# Reshaping an antibody interface against FlhD

The starting design is an antibody Fv that sits across helices of FlhD, a flagellar transcriptional regulator from Paraburkholderia. Every structure here is a prediction, and every binding outcome is inferred from those structures rather than measured.

Target sequence: MSNDEDLLDEISDWNRTYLRLAQRLILEDRRNGTSIFGFSDEMTTLIGELTPSQIDALATSVELVCQLHTGPASIFASILH

Starting design: VH: QVQLQESGAEVMKPGASVKISCKATGYTFTRYFMEWVKQRPGHGLEWIGEIFPLLSLTYYNEKFKGKATFTADTSSNTAYMQLSSLTSEDSAVYYCARMLPRNNYWGQGTTLTVSS VL: DIELTQSPATLSVTPGDSVSLSCRASQSIIDDLHWYQQKSHESPRLLIKYTNQLQSGIPSRFSGSGSGTDFTLSINSVETEDFGMYFCQQDLRLPYTFGGGTKLEIK

Predicted complex (target, then binder):
């Protein structure tokens, strides 16, 4: 049932959901950019200012836009110890 | 195939509460916002709000705060909207929808009639 | 809230006519304006997203244009299946809002 186009569609849907969720939480409290998503201050501002059409354009990338949260307070580092 | 199946029509008395369901099939329910839309008889569509089922994260149109409450049951892939303190102004068709630009899907609508 | 005003409220036309439906926003919505069709007793159907991007499966006689506050849905050579209600919708800002609709009916 699954094929390459289904997978690309899933990546696009994930990217859109990720960006919409990030924007919603950043607009509620700017500190969520760093604490939840690991964004720099500059990236937090950028994500908060995206329009829906810009989010859609970014989401149609063939690559995932999300990244692991690996900042200084990363839980990823604590799991590895 | 993506399908949003809403619960059946309701006839209610003023002051009651009603819970409308929207069962999702054909996609990963928890990964998409679900929208709720009101359509009064004759015309007009109003966005009530949305829920992100994975986190139970909700956003309401201020006009409907206190009137509508969204929940989601991730074990049954079903979203719910409860309408409280019903009045005749709540008589409408209510839609659930997944309003993504690439994949725009709507339930069939639930007709609510509030009369004494 | 961003108010969307559609005009005219009703268009009476003969199949084969070309028509334009107007949607005006109370403040700039850039290009975040979408058009839906709704036939009697049916759910809304997305026709055009982001002003001018035609959805898959929608006939090419439909097109959209505009920017900022003034938007137009055009139907070149109306067909009998095109009669019904048309709504514009914006999603730039919460709450999302819809226009009041234009009824396209047979003359």
């Amino acid at each position: 049932m699954s094929n390459d186009e289904d997978l690309l569609d899933e990546i696009s849907d994930w990217n859109r959901t990720y960006l919409r969720l990030a924007q919603r939480l950043i607009l509620e409290d700017r500190r969520n950019g760093t604490s939840i998503f690991g964004f720099s201050d500059e990236m937090t501002t950028l994500i908060g200012e995206l329009t829906p059409s810009q989010i859609d354009a970014l989401a149609t990338s063939v690559e995932l836009v999300c990244q692991l949260h690996t900042g200084p307070a990363s839980i990823f580092a604590s799991i590895l110890h | 195939q993506v399908q949003l199946q809403e619960s059946g029509a309701e006839v209610m008395k003023p002051g009651a509460s009603v819970k409308i369901s929207c069962k999702a099939t054909g996609y990963t329910f928890t990964r998409y916002f679900m929208e709720w839309v009101k359509q009064r008889p004759g015309h007009g569509l109003e966005w009530i709000g949305e829920i992100f089922p994975l986190l139970s994260l909700t956003y309401y149109n201020e006009k409907f705060k206190g009137k509508a409450t969204f929940t989601a049951d991730t074990s049954s892939n079903t979203a719910y909207m409860q309408l409280s303190s019903l009045t005749s102004e709540d008589s409408a068709v209510y839609y659930c929808a997944r309003m993504l630009p690439r994949n725009n899907y709507w339930g069939q609508g639930t007709t609510l009639t509030v009369s004494s | 809230d961003i108010e969307l005003t559609q005009s005219p409220a009703t268009l009476s036309v003969t199949p084969g006519d070309s028509v334009s439906l107007s949607c005006r926003a109370s403040q700039s919505i850039i290009d975040d304006l979408h058009w839906y069709q709704q036939k009697s007793h049916e759910s809304p159907r997305l026709l055009i997203k982001y002003t001018n991007q035609l959805q898959s499966g929608i006939p090419s006689r439909f097109s959209g244009s505009g920017s900022g506050t003034d938007f137009t849905l055009s139907i070149n050579s109306v067909e009998t299946e095109d009669f019904g209600m048309y709504f514009c919708q914006q999603d730039l800002r919460l709450p999302y809002t819809f226009g009041g609709g234009t009824k396209l009916e047979i003359k």

Residues are numbered sequentially along each chain, not by an antibody scheme.

The heavy chain follows the target from D9 to E28. Heavy R102 pairs with target D9 and D13, heavy F52 and L55 cover target L21, and heavy E50 forms a salt bridge with target R24. The light chain gathers mainly around target T51, P52, S53 and D56, where a loop enters a helix. Each round is compared with the current lead, initially this design.

## Heavy CDR3 and the first two heavy loops

Round 1 makes the CDR3 swap heavy P101Y, which is predicted to bind far better. Proline only grazes target R16 and D56, whereas tyrosine lies against target D13, R16 and T17 and hydrogen bonds to T17. The salt bridge to target D13 also passes from heavy R102 to heavy R98. A broad ring with a polar tip seems to suit this polar helix face, and the variant becomes the current lead.

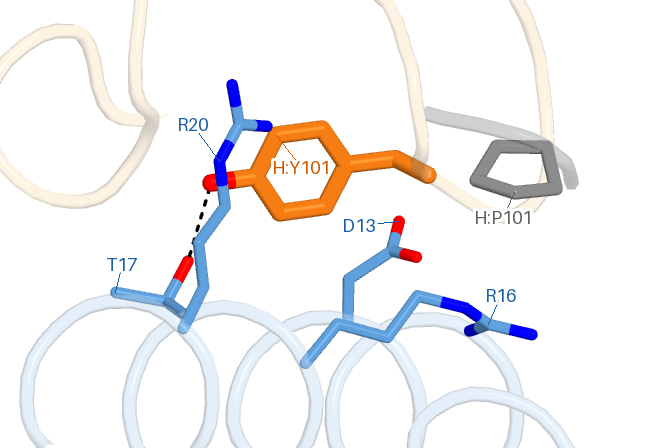
Heavy P101Y, with the old binder overlaid on the new pose, shows the old side chain in gray, the new in orange, and target D13, R16, T17 and R20 in blue. Dashes in these pictures mark polar contacts in a single prediction; a bond that most other predictions lack is treated as absent in the text.

Round 2 tries heavy Y101A, and it is expected to hurt badly. Alanine's methyl group scarcely reaches target D13 and R16 and cannot hydrogen bond to target T17. Heavy R98 loses its salt bridge too. The earlier gain therefore seems to come from adding tyrosine, not merely from removing proline.

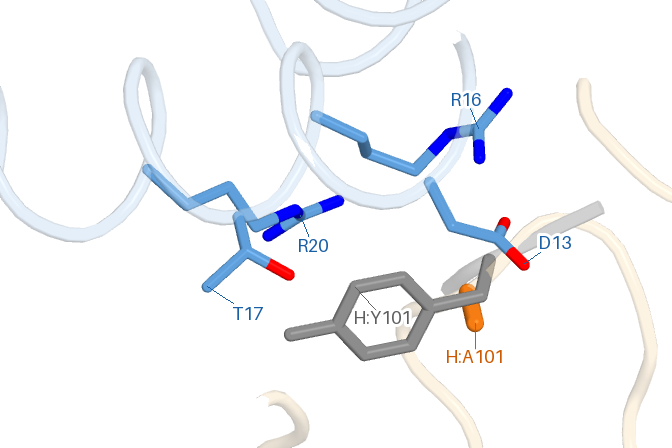
Heavy Y101A is shown beside target D13, R16, T17 and R20.

In round 3, heavy F33Y in CDR1 is predicted to bind worse. Both rings rest on target R20 and L21, and the added hydroxyl finds no partner. Heavy Y59 loses its packing against target E28, but the contacts offer no clear explanation. Phenylalanine stays.

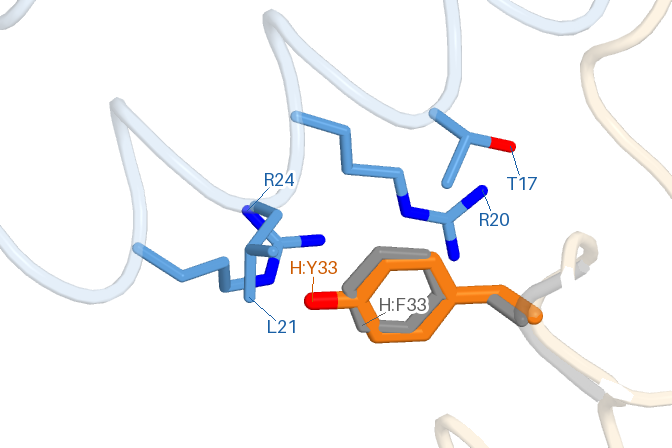
Heavy F33Y appears with target T17, R20, L21 and R24.

Round 4 combines heavy E35D, L55H and Y59N with light K49V, a set predicted to be very damaging. In the current lead, heavy E35 pairs with target R20, heavy L55 covers target L21, heavy Y59 meets target R24 and E28, and light K49 pairs with target D56. The variant cannot be placed reliably, so its contacts are unknown and no single swap takes the blame.

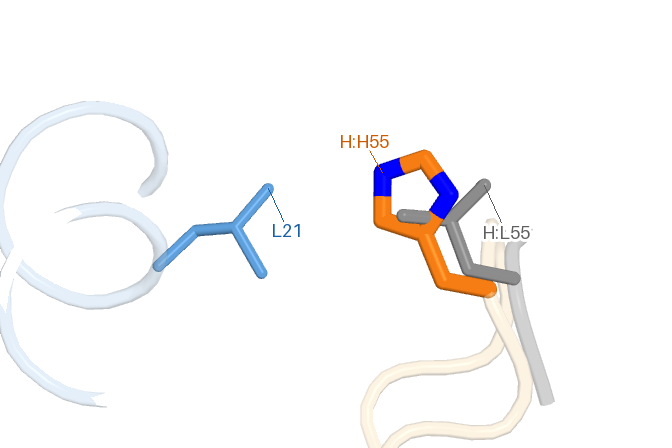
Heavy L55H is overlaid on the earlier pose near target L21.

Round 5 returns to CDR3 with heavy R102H, which is expected to help. Histidine gives up arginine's salt bridge to target D9 but still touches that residue. It keeps the backbone hydrogen bond to target D13 and adds packing and another hydrogen bond there, while heavy Y101 settles against target R20. A compact polar ring may fit this spot better than a long cation. This becomes the current lead.

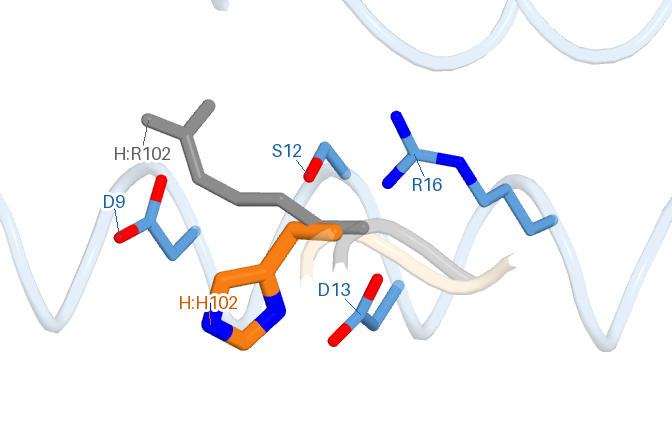
Heavy R102H is drawn with target D9, S12, D13 and R16.

## The light-chain patch and the target's arginines

Light D32E, the CDR1 swap of round 6, is predicted to be tolerated, with no clear gain. The longer acid keeps the contacts with target P52 and the S53 backbone and adds hydrogen bonds to target T51 and S53. Heavy H102 meanwhile loses some contact with target D13, and heavy Y101 with target R20, which may offset the additions. The current lead is unchanged.

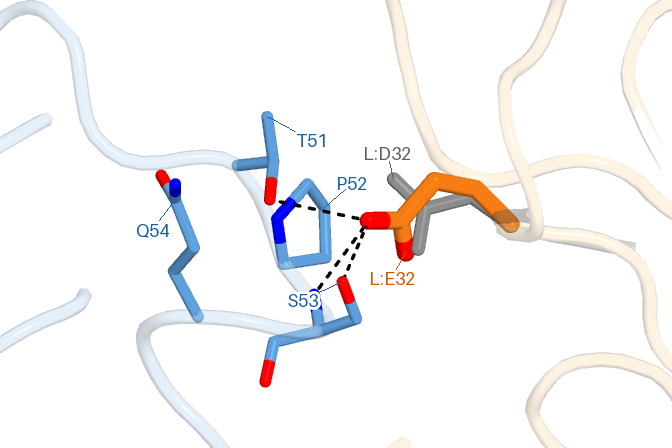
Light D32E sits beside target T51, P52, S53 and Q54.

Round 7 puts heavy E50W into CDR2, and the variant is predicted to bind far worse. In the current lead, this glutamate bridges target R20 and R24. No dependable pose emerges with tryptophan, plausibly because a bulky neutral ring cannot balance those positive charges. Glutamate is retained.

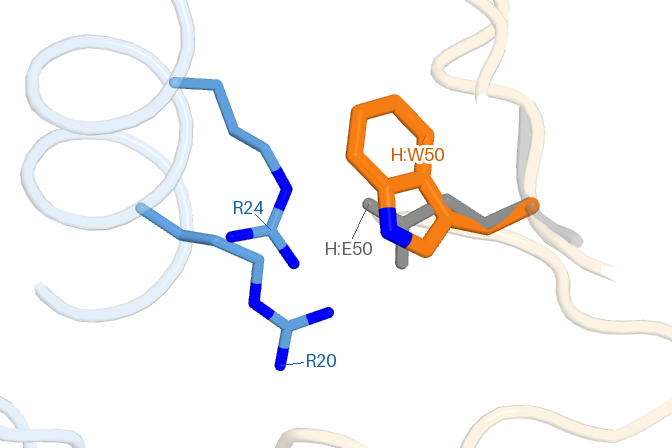
Heavy E50W is overlaid on the earlier pose with target R20 and R24.

Round 8 joins heavy Y32K, F52P and L57N to light D32Y, and together they are expected to hurt severely. Beforehand, heavy Y32 hydrogen bonds to target E10 and D13, heavy F52 covers target T17 and L21, heavy L57 skims target L21 and L25, and light D32 meets target P52 and S53. The variant has no trustworthy placement, leaving the cause unresolved, and it is dropped.

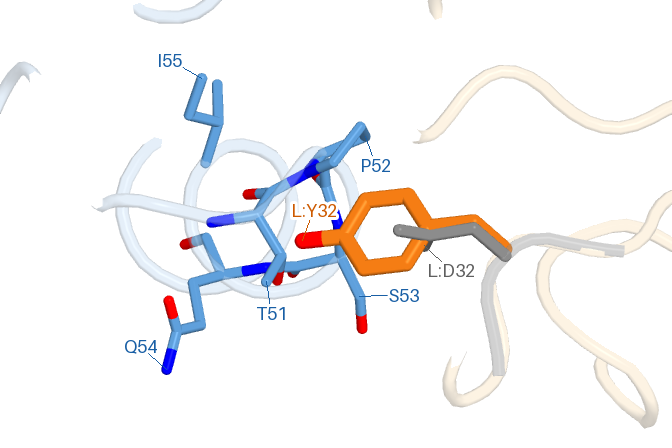
Light D32Y is overlaid on the earlier pose near target T51, P52, S53, Q54 and I55.

For heavy L100S in round 9, predicted binding is about the same. Leucine and serine alike only brush target R16 and R20, which suggests that this CDR3 side chain contributes little. The swap is not carried forward.

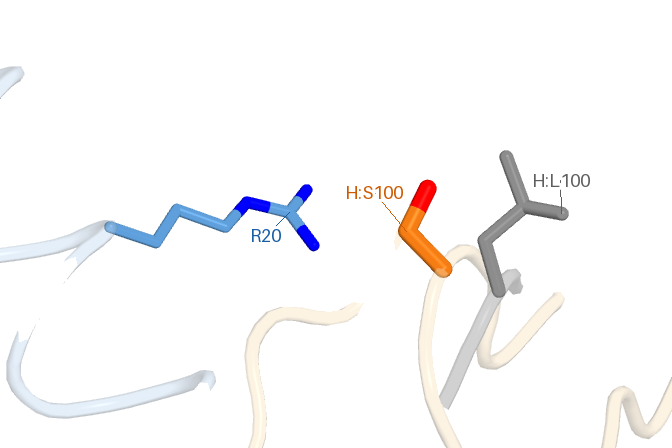
Heavy L100S is shown with target R20.

Round 10 brings together heavy R31A and N104D with light D32E and Y50R, a combination predicted to be advantageous. In light CDR2, R50 stays against target P52 and S53, gives up tyrosine's hydrogen bond to the P52 backbone, and takes over the salt bridge to target D56 from light K49. Light E32 again adds hydrogen bonds to target T51 and S53.

Heavy A31 preserves arginine's contact with target W14 and its backbone hydrogen bond to target T17, while heavy 104 has no stable target contact in either form. The new charge pair is a plausible contributor, but no swap can be credited individually, and light D32E alone was neutral. All four enter the current lead.

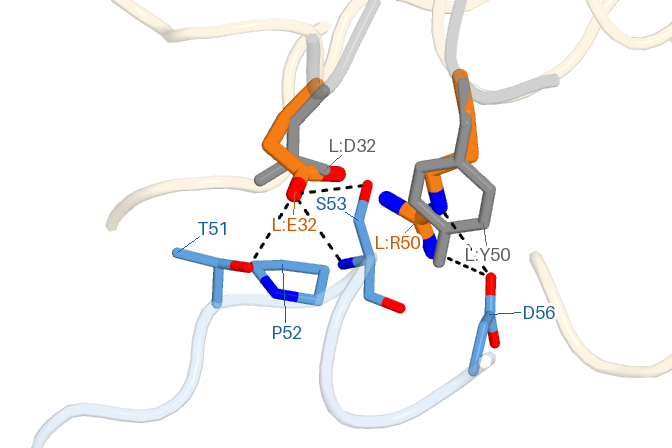
Light D32E and Y50R appear with target T51, P52, S53 and D56.

Round 11 makes light E32Y, K49V, R50Y and Y96K, and the result is predicted to bind much worse. Light Y32 trades the hydrogen bonds to target T51 and S53 for ones to target Q23 and the L50 backbone. Light Y50 cannot form the salt bridge to target D56, and light V49 makes no lasting contact. Light K96 replaces a hydrogen bond to target R24 with a nearby like charge. The pose shifts as well, so the causes are entangled, and none of these swaps is kept.

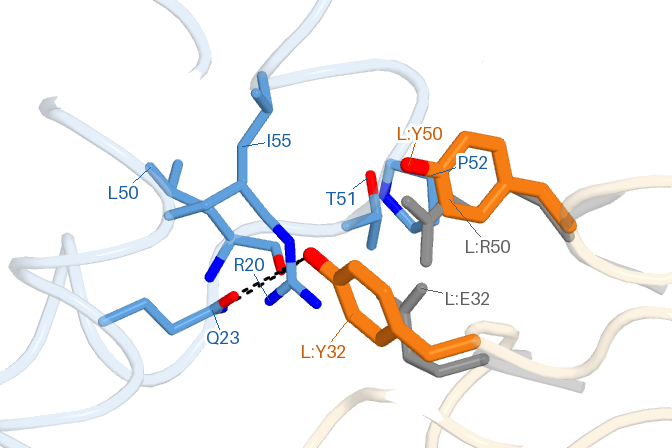
Light E32Y and R50Y are shown with target R20, Q23, L50, T51, P52 and I55, the old binder overlaid on the new pose.

## The center of the interface and its rim

In round 12, heavy Y101F is predicted to be highly damaging. Only a hydroxyl is removed, yet the ring leaves target D13 and T17 and lies against target R16, R20, P52 and I55. Heavy R98 also loses its bridge to target D13. The hydrogen bond to target T17 probably helps hold a ring of this size in place, and tyrosine stays.

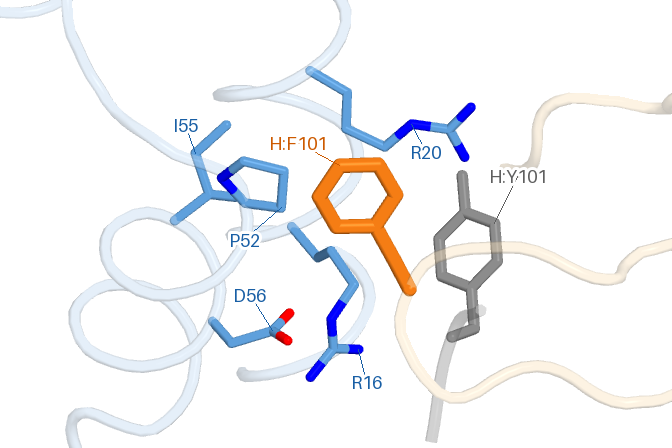
Heavy Y101F is shown with target R16, R20, P52, I55 and D56, the old binder overlaid on the new pose.

Round 13 tests light K49R in the framework, which is expected to make little difference. Arginine gains a salt bridge to target D56 but, like lysine, sits near the positive target R16. With light R50 already pairing with that aspartate, another partner may add little. The current lead keeps lysine.

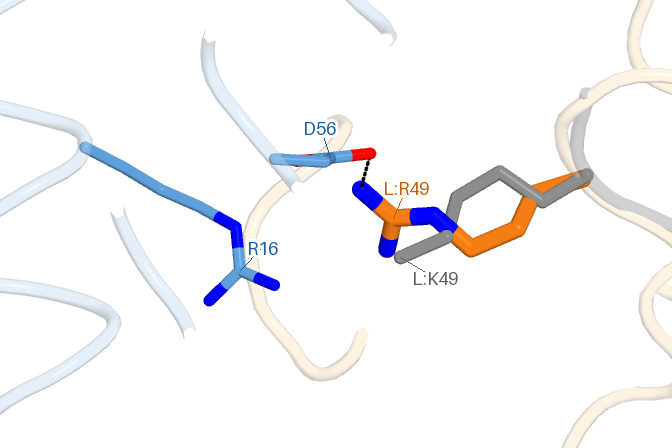
Light K49R is drawn with target R16 and D56.

Heavy L55E and L57W accompany light I30P and E32R in round 14, and predicted binding is far worse. Heavy E55 loses leucine's hydrophobic contact with target L21, while heavy W57 still meets target L25. Light P30 loses a faint touch on target T51, and light R32 drops the hydrogen bond to T51 while pairing with target D56. Heavy Y59 also comes away from target R24 and E28. The losses may outweigh the new salt bridges, and the set is discarded.

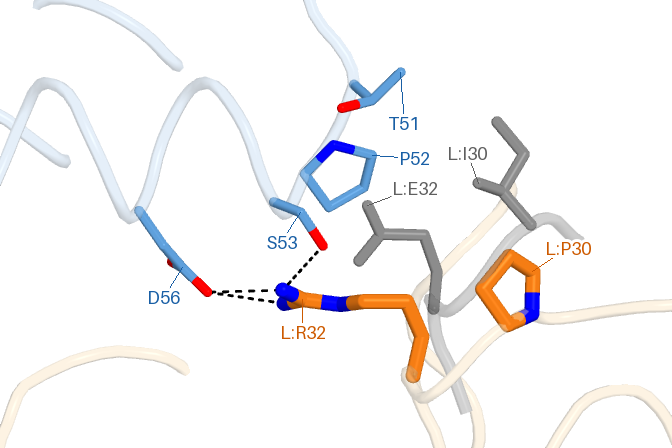
Light E32R and I30P appear beside target T51, P52, S53 and D56.

Round 15 tries heavy Y101E, which is expected to hurt greatly. Glutamate forms salt bridges with target R16 and R20, but it gives up the ring's packing and the hydrogen bond to target T17, and it sits near the negative target D13. Charge pairing seems a poor substitute on this mixed surface, so tyrosine remains.

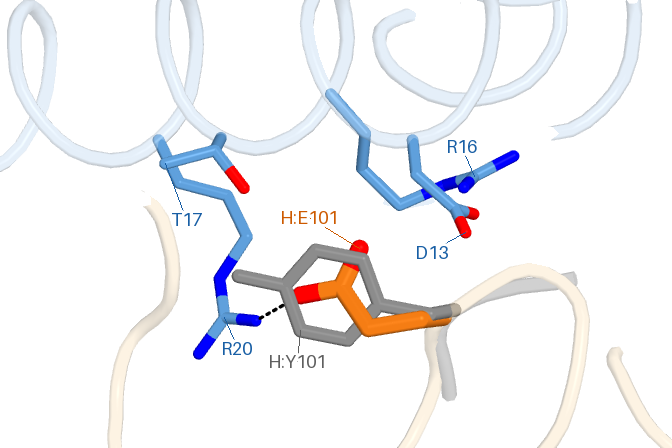
Heavy Y101E is shown among target D13, R16, T17 and R20.

With heavy Y101W, round 16 is predicted to bind worse. Tryptophan covers target D13, R16, T17 and R20 as tyrosine does, but lacks the hydrogen bond to T17, and heavy A31 loses contact with target W14. The preserved packing may explain why the penalty is smaller than for alanine, phenylalanine or glutamate. The current lead stands.

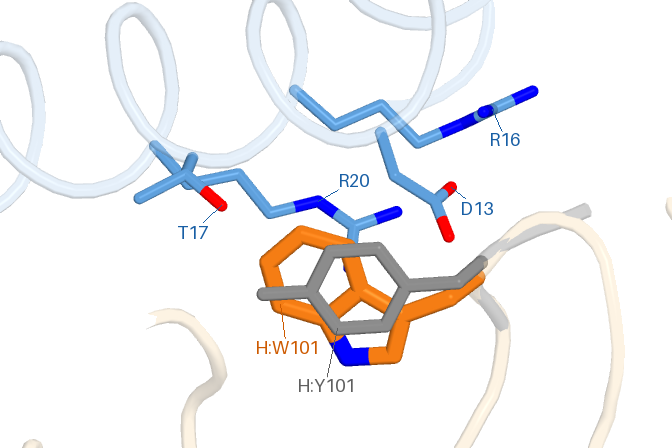
Heavy Y101W appears with target D13, R16, T17 and R20.

Round 17 makes heavy L57I in CDR2, a swap predicted to be neutral. Leucine rests on target L25, whereas isoleucine only skims target L21, and heavy L55 loses its hold on L21. This hydrophobic edge appears to allow some rearrangement, though the swap is not adopted.

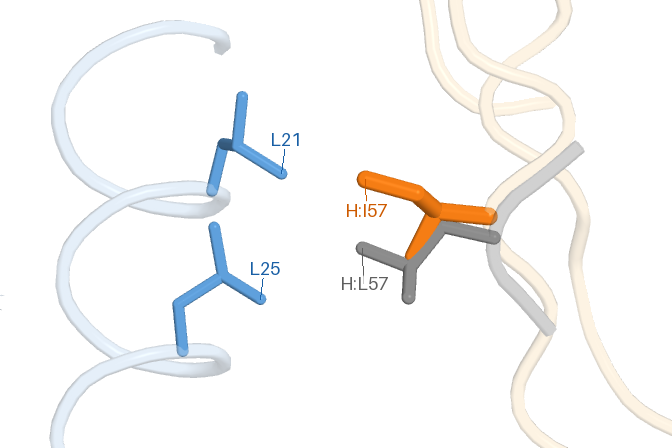
Heavy L57I is drawn near target L21 and L25.

In round 18, heavy M99E in CDR3 is predicted to be strongly damaging. Methionine hardly reaches target R20, and glutamate gains a hydrogen bond to target T17. However, heavy R98 and Y101 lose contacts with target D13, and heavy A31 with target W14. The new charge probably unsettles its neighbors, so methionine is kept.

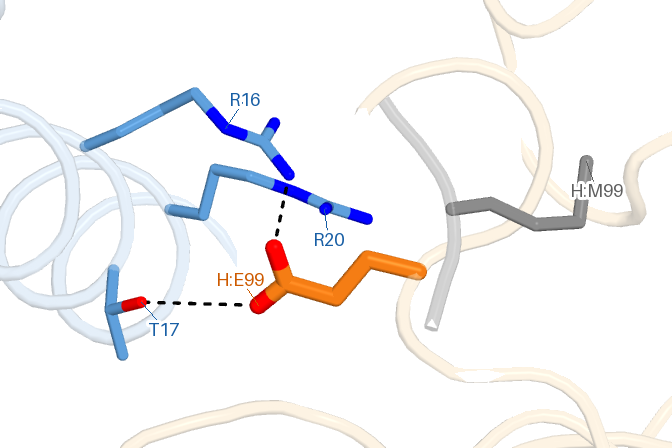
Heavy M99E is shown with target R16, T17 and R20.

## The whole interface

The best design is the lead from round 10, which is predicted to bind far better than the start and has a confidently modelled interface. It carries heavy R31A, P101Y, R102H and N104D with light D32E and Y50R.

Final design: VH: QVQLQESGAEVMKPGASVKISCKATGYTFTAYFMEWVKQRPGHGLEWIGEIFPLLSLTYYNEKFKGKATFTADTSSNTAYMQLSSLTSEDSAVYYCARMLYHNDYWGQGTTLTVSS VL: DIELTQSPATLSVTPGDSVSLSCRASQSIIDELHWYQQKSHESPRLLIKRTNQLQSGIPSRFSGSGSGTDFTLSINSVETEDFGMYFCQQDLRLPYTFGGGTKLEIK

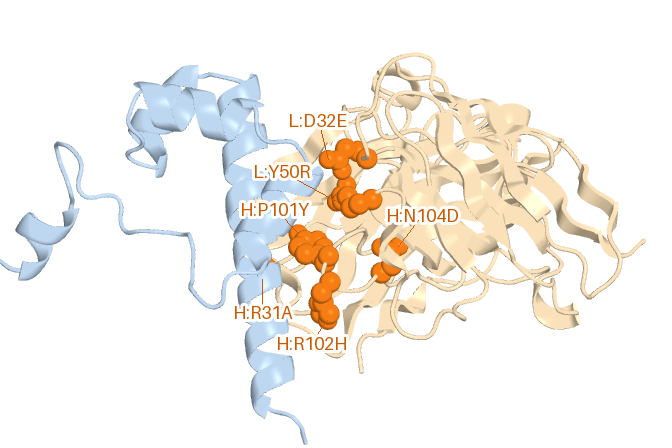
The final complex shows the target in pale blue, the binder in pale orange, and side chains that differ from the start as orange spheres.

Above all, the predictions favor tyrosine at heavy 101, with its ring against target D13, R16, T17 and R20 and its hydroxyl bonded to T17. Around it, they prefer histidine to arginine at heavy 102, phenylalanine to tyrosine at heavy 33, and an acid at heavy 50 facing the target's arginines. Heavy E35, the aromatic heavy F52 and Y59, and light E32 and R50 beside target T51 to D56 complete the favored surface, although their support comes from grouped swaps.

Heavy 57, heavy 100 and light 49 each tolerate the single swap tried. The predictions argue against replacing heavy Y101, putting a bulky neutral ring at heavy 50, or placing an acid at heavy 99. An extra hydrogen bond or salt bridge is not expected to help if it costs the packing at the center of the interface.